Mutations in a nanobody designed against a SigE family sigma factor

The starting design is a 126-residue nanobody modelled against a largely helical surface of a SigE family RNA polymerase sigma factor, with all three CDRs in contact. Every statement about binding here traces back to a prediction, and the structures too are computed rather than measured.

Target sequence: MPVPRRTDRGGTGPGGTEPGALGRDGAGDGFEDFARASQRRLYRTAYLLCGDPESARDLTQTTLAKVFQHWRRVSAADRPEAYARTVLTRTYLAERRRRLRDLLAHTPIDVPRAAVGPELTVTLLAALARLPPRARAMVVLRYWEDLSVESVAGLLGCSESTVKSQCSRSLARLREQLGPAHVYTTQS

Starting nanobody: EVQLVESGGGLVQPGGSLRLSCAASGRGFEFLTLAWYRQAPGKGRELVAGITTRGRTKYADSVKGRFTISRDNAKNTLYLQMNSLRPEDTAVYYCAAGNALQIGDPYSNPSKYQYWGQGTLVTVSS

Predicted starting complex, target first:
């Protein structure tokens, strides 16, 4: 049970017997509101990265569990959404790196398959699945999450120049695979 | 897959105001980068304003301070509030949308937008 405005609990109130007792709600204060407000967007980001509903749910759950474990620190920093986004992205990339190592070290029988949900077009998820995981993360962070080049570079531990060039190449690939913009009928 | 229908155009005196709306049908509105373009007679389409999936906005210099773009994801609707209208704002206004992951910056070339409405005419004259 955390403290409301408790000051000093050095066991006893010598000077300034301020009731620093922990009278407030516990460490989970505000986490449920955060999770409810964030879960849908986190899942959408996870879905764009993972390409299938089950992996996206697992990634989202892992992300929220890490936010919960560190909630006191995370909420004090005033940007729990940014923390969650960082955790989600880094967890995704770490899992993809493990899969690559497993393939190189062993020849596992693995059938990776991107699944398309009804909220996204089949062609978009298929096109994203053809990008390497790191490039996919850069594009999703830059243009779905609308992060600056600087923020993406910091999150991924690379240069801004790398982010700019990889995003440019990845957008070009996505446009090639998805085709040119359609012209809607003006009036027939 | 997305259909866009504009409304709110009309005739207005200089200095007046109009609010344009663009209703989107279909799914996935929240994944779209959205924009307003306009086309005056004899000219190409030019960007008026764009808005990202997270609500960050960009404006053409000619409308900055007078026009406000906004989106309501719950209603699948894009808006353009147009204040202090001038005769040079006379044009057909088009709603445009595309997957944020294809378009990139909302100031992209109009050929990168996948979906377009039919347009609504705004006439500013005395």

Numbering is sequential along each chain and follows no antibody scheme. CDR3 sets Leu101 in a hydrophobic pocket that includes the target's Leu124, Val140, Tyr143 and Trp144, and its backbone hydrogen-bonds to target Arg175. CDR1 lies against target Arg44 and Leu48, while CDR2 gathers around target Asp146. Each round mutates the best nanobody so far, called the reference.

Round 1 tries E30W and Q114S. Glu30 in CDR1 forms salt bridges with target Arg40 and Arg44, and Gln114 in CDR3 grazes target Tyr184. The pair appears inconsequential for predicted binding and is not kept. Trp30 lies against target Arg44, Leu120 and Trp144 and hydrogen-bonds to Glu119, while Ser114 gains a backbone hydrogen bond with target Tyr184. These gains may simply offset the lost salt bridges.

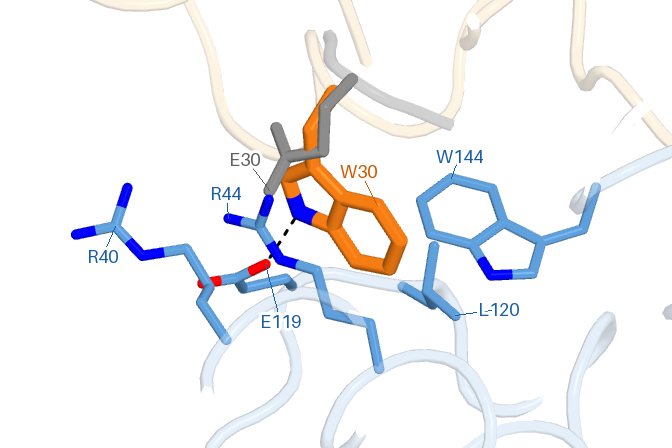
E30W beside target Arg40, Arg44, Glu119 and Trp144, with the old side chain gray, the new one orange and target residues blue. These views use one predicted model apiece and draw its polar contacts as dashes; only those that persist from model to model count as bonds in the text.

Round 2 combines R56G and Q114N. Arg56 in CDR2 makes a salt bridge with target Asp146, and Gln114 has only its light touch on target Tyr184. Checked in silico, this looks like a downgrade, and the reference stands. The variant cannot be placed reliably on the target. Losing the salt bridge and loosening CDR2 with a glycine is a plausible cause, though neither mutation is tested alone.

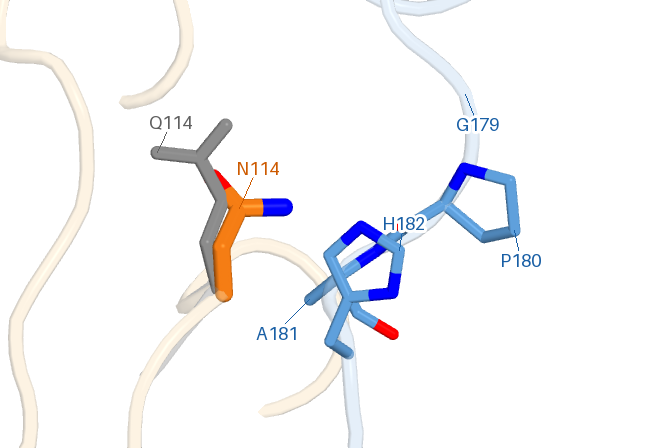
Q114N, laid onto the reference pose, near target Gly179, Pro180, Ala181 and His182.

Round 3 makes the single mutation Q102I in CDR3. Gln102 rests on target Leu178, and its backbone hydrogen-bonds to target Arg175. The predicted effect on binding is favorable, and this variant becomes the reference. Ile102 keeps both interactions, so the contacts alone do not explain the gain. A nonpolar side chain probably suits the neighboring leucine better than an amide does.

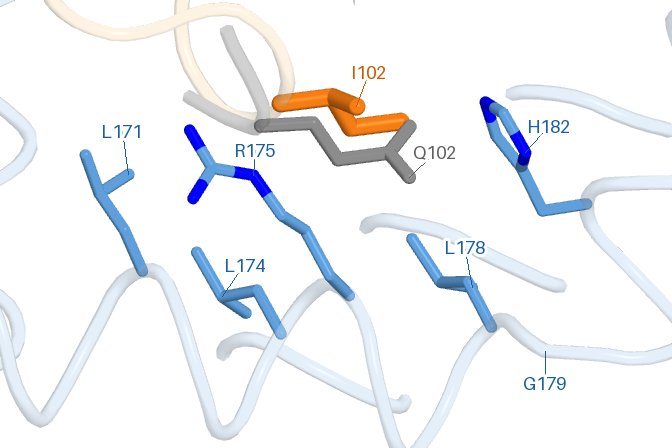
Q102I among target Leu171, Leu174, Arg175 and Leu178.

Round 4 tries L101F and I102P. Leu101 touches target Leu48, Leu124, Leu128, Val140 and Tyr143, and Ile102 meets target Arg175 and Leu178. With both mutations in place, the target is predicted to be engaged far worse than by the reference, so they are dropped. No dependable pose emerges. Proline may distort the backbone that bonds to Arg175, but this round cannot separate that from the effect of the larger ring at 101.

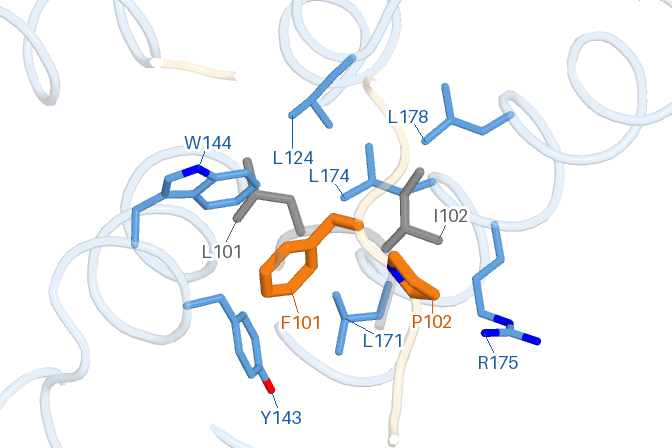
L101F and I102P with target Leu124, Tyr143, Trp144, Arg175 and Leu178.

Round 5 pairs F31Y with G104P. Phe31 in CDR1 sits against target Leu48 and Trp144, and Gly104 in CDR3 skims target Tyr143, Leu171 and Arg175. Computed binding comes out far weaker than for the reference, which stays. The model settles on no clear complex. A hydroxyl may be unwelcome in a nonpolar patch, or proline may forbid a loop shape that glycine allows.

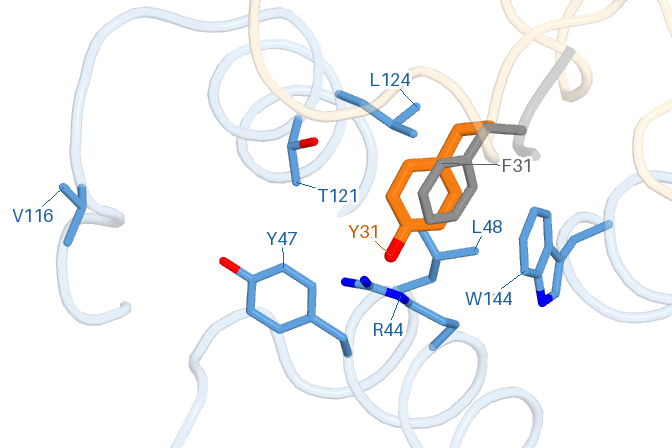
F31Y near target Arg44, Tyr47, Leu48, Leu124 and Trp144.

Round 6 brings F31M, T52Y and R54E. Phe31 contacts target Leu48 and Trp144. In CDR2, Thr52 hydrogen-bonds to target Asp146, and Arg54 lies along target Trp144, Glu145 and Asp146, close to the like-charged Arg41. For this variant we'd expect binding to be far weaker than the reference's, and it is discarded. With no trustworthy pose, the cause is uncertain. Glu54 might be repelled by the target's two acids, and Tyr52 might be too bulky to keep threonine's hydrogen bond.

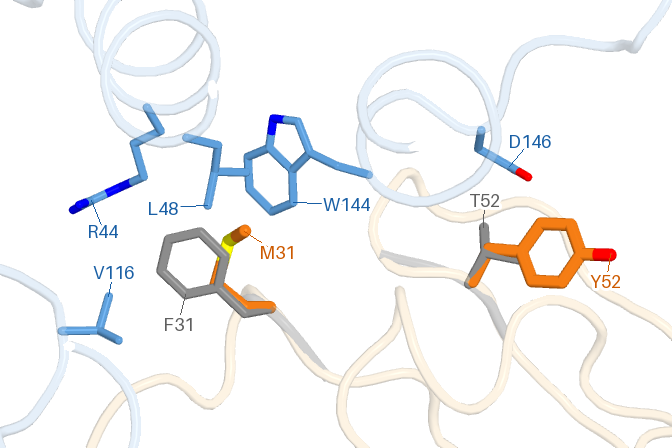
F31M and T52Y, laid onto the reference pose, with target Arg44, Leu48, Trp144 and Asp146.

Round 7 tries L32Y in CDR1 and P106G in CDR3, where neither old residue touches the target consistently. The pair appears beneficial to predicted binding and joins the reference. The new residues make no lasting contact either, but binder Asp105 gains a salt bridge with target Arg142, while binder Arg56 loses its packing against target Asp146. The benefit is probably indirect, perhaps because glycine lets the adjacent Asp105 reposition, though either mutation could be responsible.

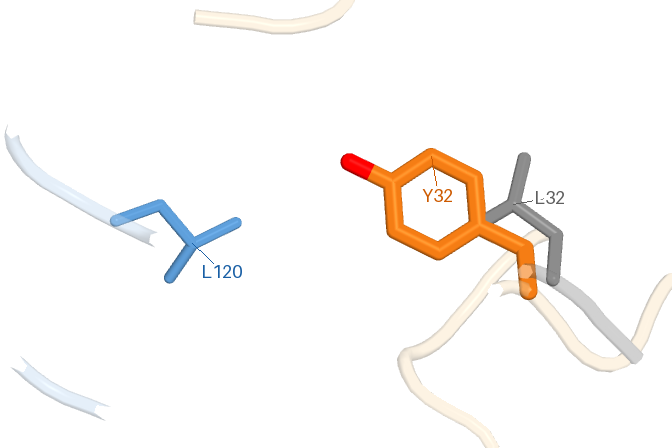
L32Y with target Leu120.

Round 8 makes N99I, L101F and Y107R, all in CDR3. Asn99 only brushes target Leu124, Leu101 contacts target Leu48, Leu124, Leu128 and Tyr143, and Tyr107 has no regular partner. Checked in silico, the set looks like an upgrade, and all three are carried forward. Ile99 spans target Leu120 and Leu178, and Phe101 nestles among target Leu124, Val139, Val140, Tyr143, Trp144 and Leu174, while Arg107 stays free. In CDR1, Arg27 gains a salt bridge with target Glu119, Tyr32 reaches target Leu120, and Phe31 trades target Arg44 for Leu124. Fuller hydrophobic packing is the likely reason. Since Phe101 is accommodated here, suspicion for round 4 shifts toward the proline, although the surrounding sequence differs.

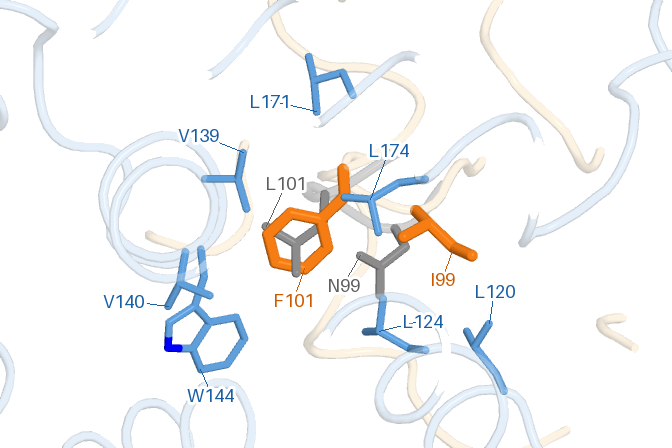
L101F and N99I among target Leu120, Leu124, Val139, Val140, Trp144 and Leu174.

Round 9 tries K58F in CDR2 and S108G in CDR3, two positions without a stable target contact. The computed effect on binding is about nil, and the reference is unchanged. Both new residues remain off the interface, which probably explains the tie. Binder Arg107 picks up a salt bridge with target Asp146, to no evident benefit.

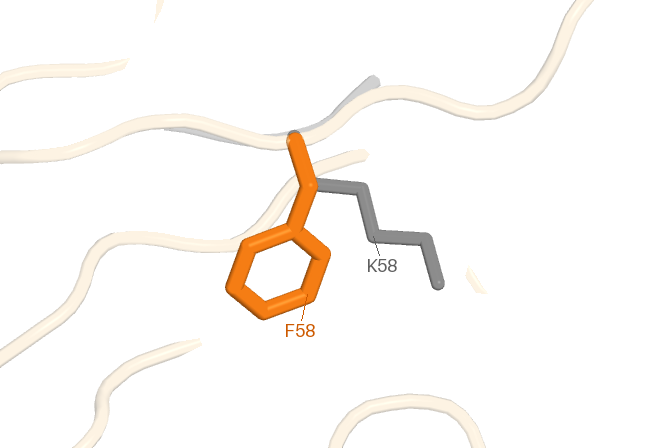
K58F, with no target residue close enough to draw.

Round 10 combines I99L, I102L and K112E. Ile99 touches target Leu120 and Leu178, Ile102 touches target Arg175 and Leu178, and Lys112 holds a positive charge near that same arginine. With these mutations in place, the modelled target is engaged about as well as by the reference, which is retained. Leu99 loses target Leu178, Leu102 adds target Leu174, and Glu112 forms a salt bridge with target Arg175. The changes may cancel, or each may matter little.

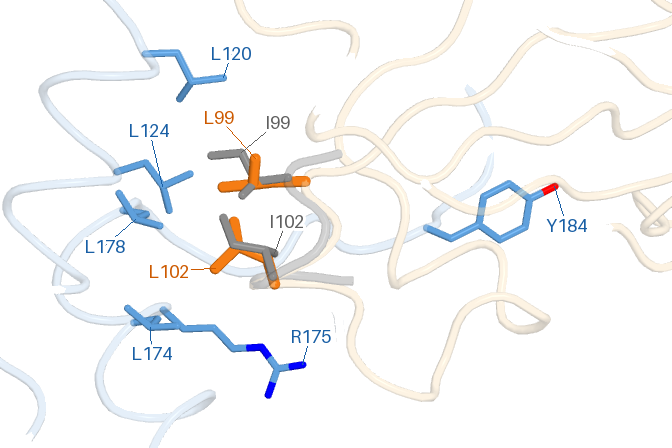
I102L and I99L beside target Leu120, Leu174, Arg175 and Leu178.

Round 11 tries F101W, G104M and S111V. Phe101 occupies the hydrophobic pocket, Gly104 lies lightly against target Tyr143, Leu171 and Arg175, and Ser111 rests on target Tyr184 with a backbone hydrogen bond. Predicted binding comes out far weaker than for the reference, and the set is dropped. No convincing pose is found. Tryptophan may overfill the pocket, or methionine may crowd a spot that had no side chain.

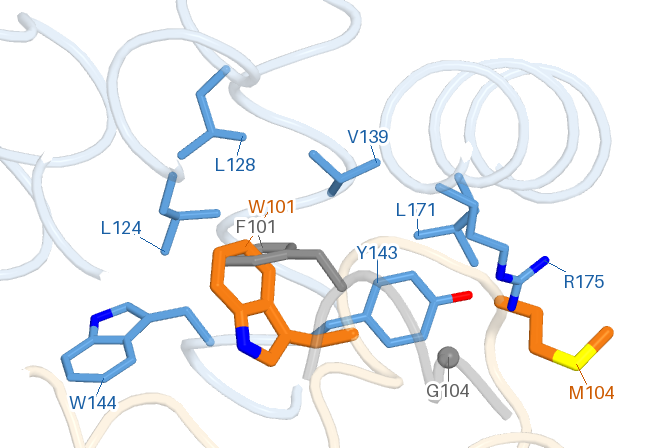
F101W and G104M, laid onto the reference pose, with target Leu124, Tyr143, Trp144, Leu171 and Arg175.

Round 12 makes D105W alone. Asp105 has a salt bridge with target Arg142, and both touches and hydrogen-bonds to target Tyr143. We'd expect this variant to bind far more weakly than the reference, so aspartate stays. Trp105 hardly reaches Arg142, and binder Thr53 and Ala100 lose contacts with target Tyr143. Binder Arg54 stops packing against target Trp144, pairing with Glu145 but nearing the like-charged Arg85. Asp105 thus seems to be a polar anchor that also helps seat the neighboring loop.

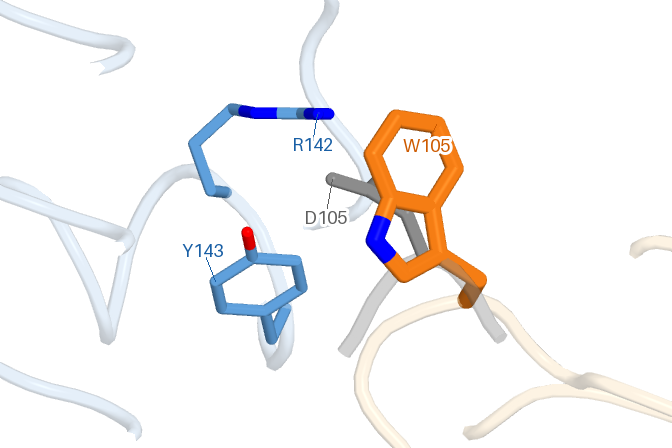
D105W next to target Arg142 and Tyr143.

Round 13 brings F101V, I102V and Q114A. Phe101 sits in the pocket, Ile102 lies on target Arg175 and Leu178, and Gln114 grazes target Leu178 and Val183. The trio appears highly detrimental to predicted binding and is not adopted. The variant has no reliable placement. All three side chains shrink, and an underfilled pocket at 101 is a reasonable but unproven explanation.

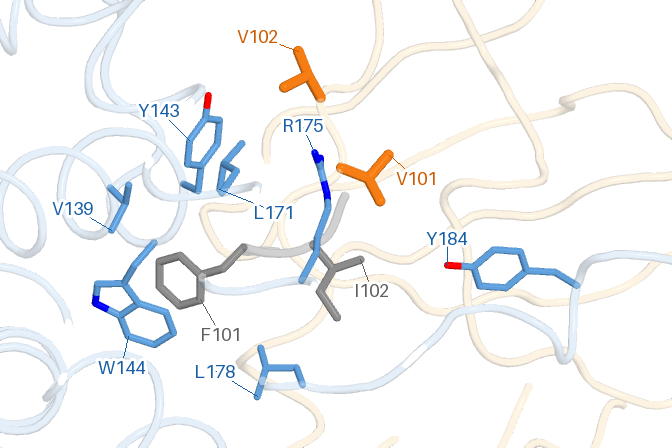
F101V and I102V, laid onto the reference pose, with target Val139, Tyr143, Trp144, Arg175 and Leu178.

Round 14 tries F101P, replacing the ring that contacts target Leu124, Val139, Val140, Tyr143, Trp144 and Leu174. Checked in silico, it looks like a large downgrade, and the reference holds. The model gives no credible complex. Proline probably leaves much of the pocket empty while also constraining the CDR3 backbone.

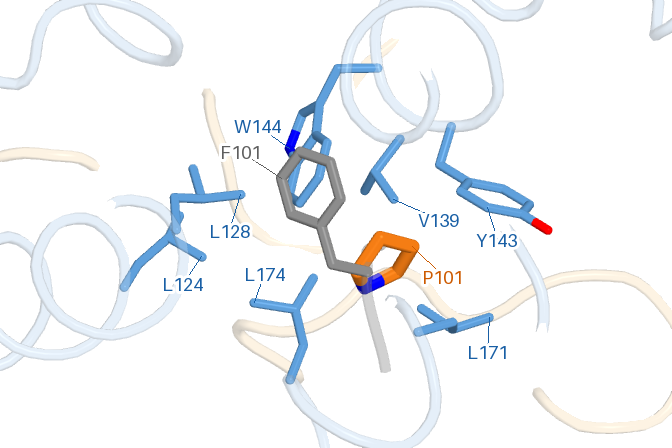
F101P among target Leu124, Val139, Tyr143, Trp144 and Leu174.

Round 15 makes I99G, at the residue that spans target Leu120 and Leu178. The predicted effect on binding is strongly unfavorable, so isoleucine remains. The pose is again uncertain. Glycine removes the nonpolar side chain and may leave the loop too flexible, which would fit leucine being tolerated here and asparagine still supporting a bound pose.

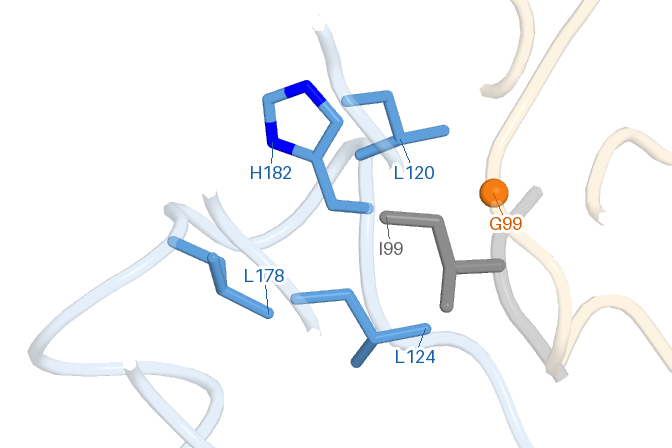
I99G near target Leu120, Leu124, Leu178 and His182.

The best design overall is the round 8 variant, carrying L32Y, N99I, L101F, Q102I, P106G and Y107R. It is predicted to bind far better than the starting design, and its interface is modelled with confidence.

Final nanobody: EVQLVESGGGLVQPGGSLRLSCAASGRGFEFYTLAWYRQAPGKGRELVAGITTRGRTKYADSVKGRFTISRDNAKNTLYLQMNSLRPEDTAVYYCAAGIAFIIGDGRSNPSKYQYWGQGTLVTVSS

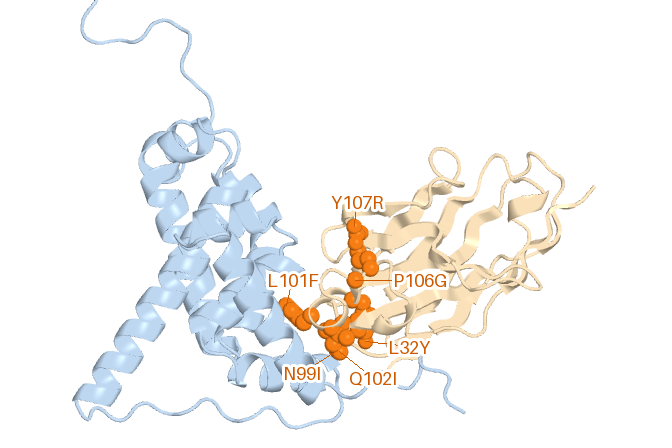
The final complex, with the target pale blue, the nanobody pale orange and side chains that differ from the start as orange spheres.

Against this target, the predictions favor a hydrophobic core in CDR3: phenylalanine at binder position 101 for the pocket around target Tyr143 and Trp144, and isoleucine or leucine at 99 and 102 for target Leu120 and Leu178. Binder Phe31 and Tyr32 extend that nonpolar surface. Around it, they favor Asp105 facing target Arg142 and Tyr143, and keeping Thr52, Arg54 and Arg56 by the target's acidic Glu145 and Asp146. They disfavor glycine at 99, proline at 101 and tryptophan at 105. Combined mutations also argue, less directly, against valine or tryptophan at 101, proline at 102 and replacing Gly104. Variants that add contacts at the rim, through binder positions 30, 107, 112 or 114, show no predicted gain.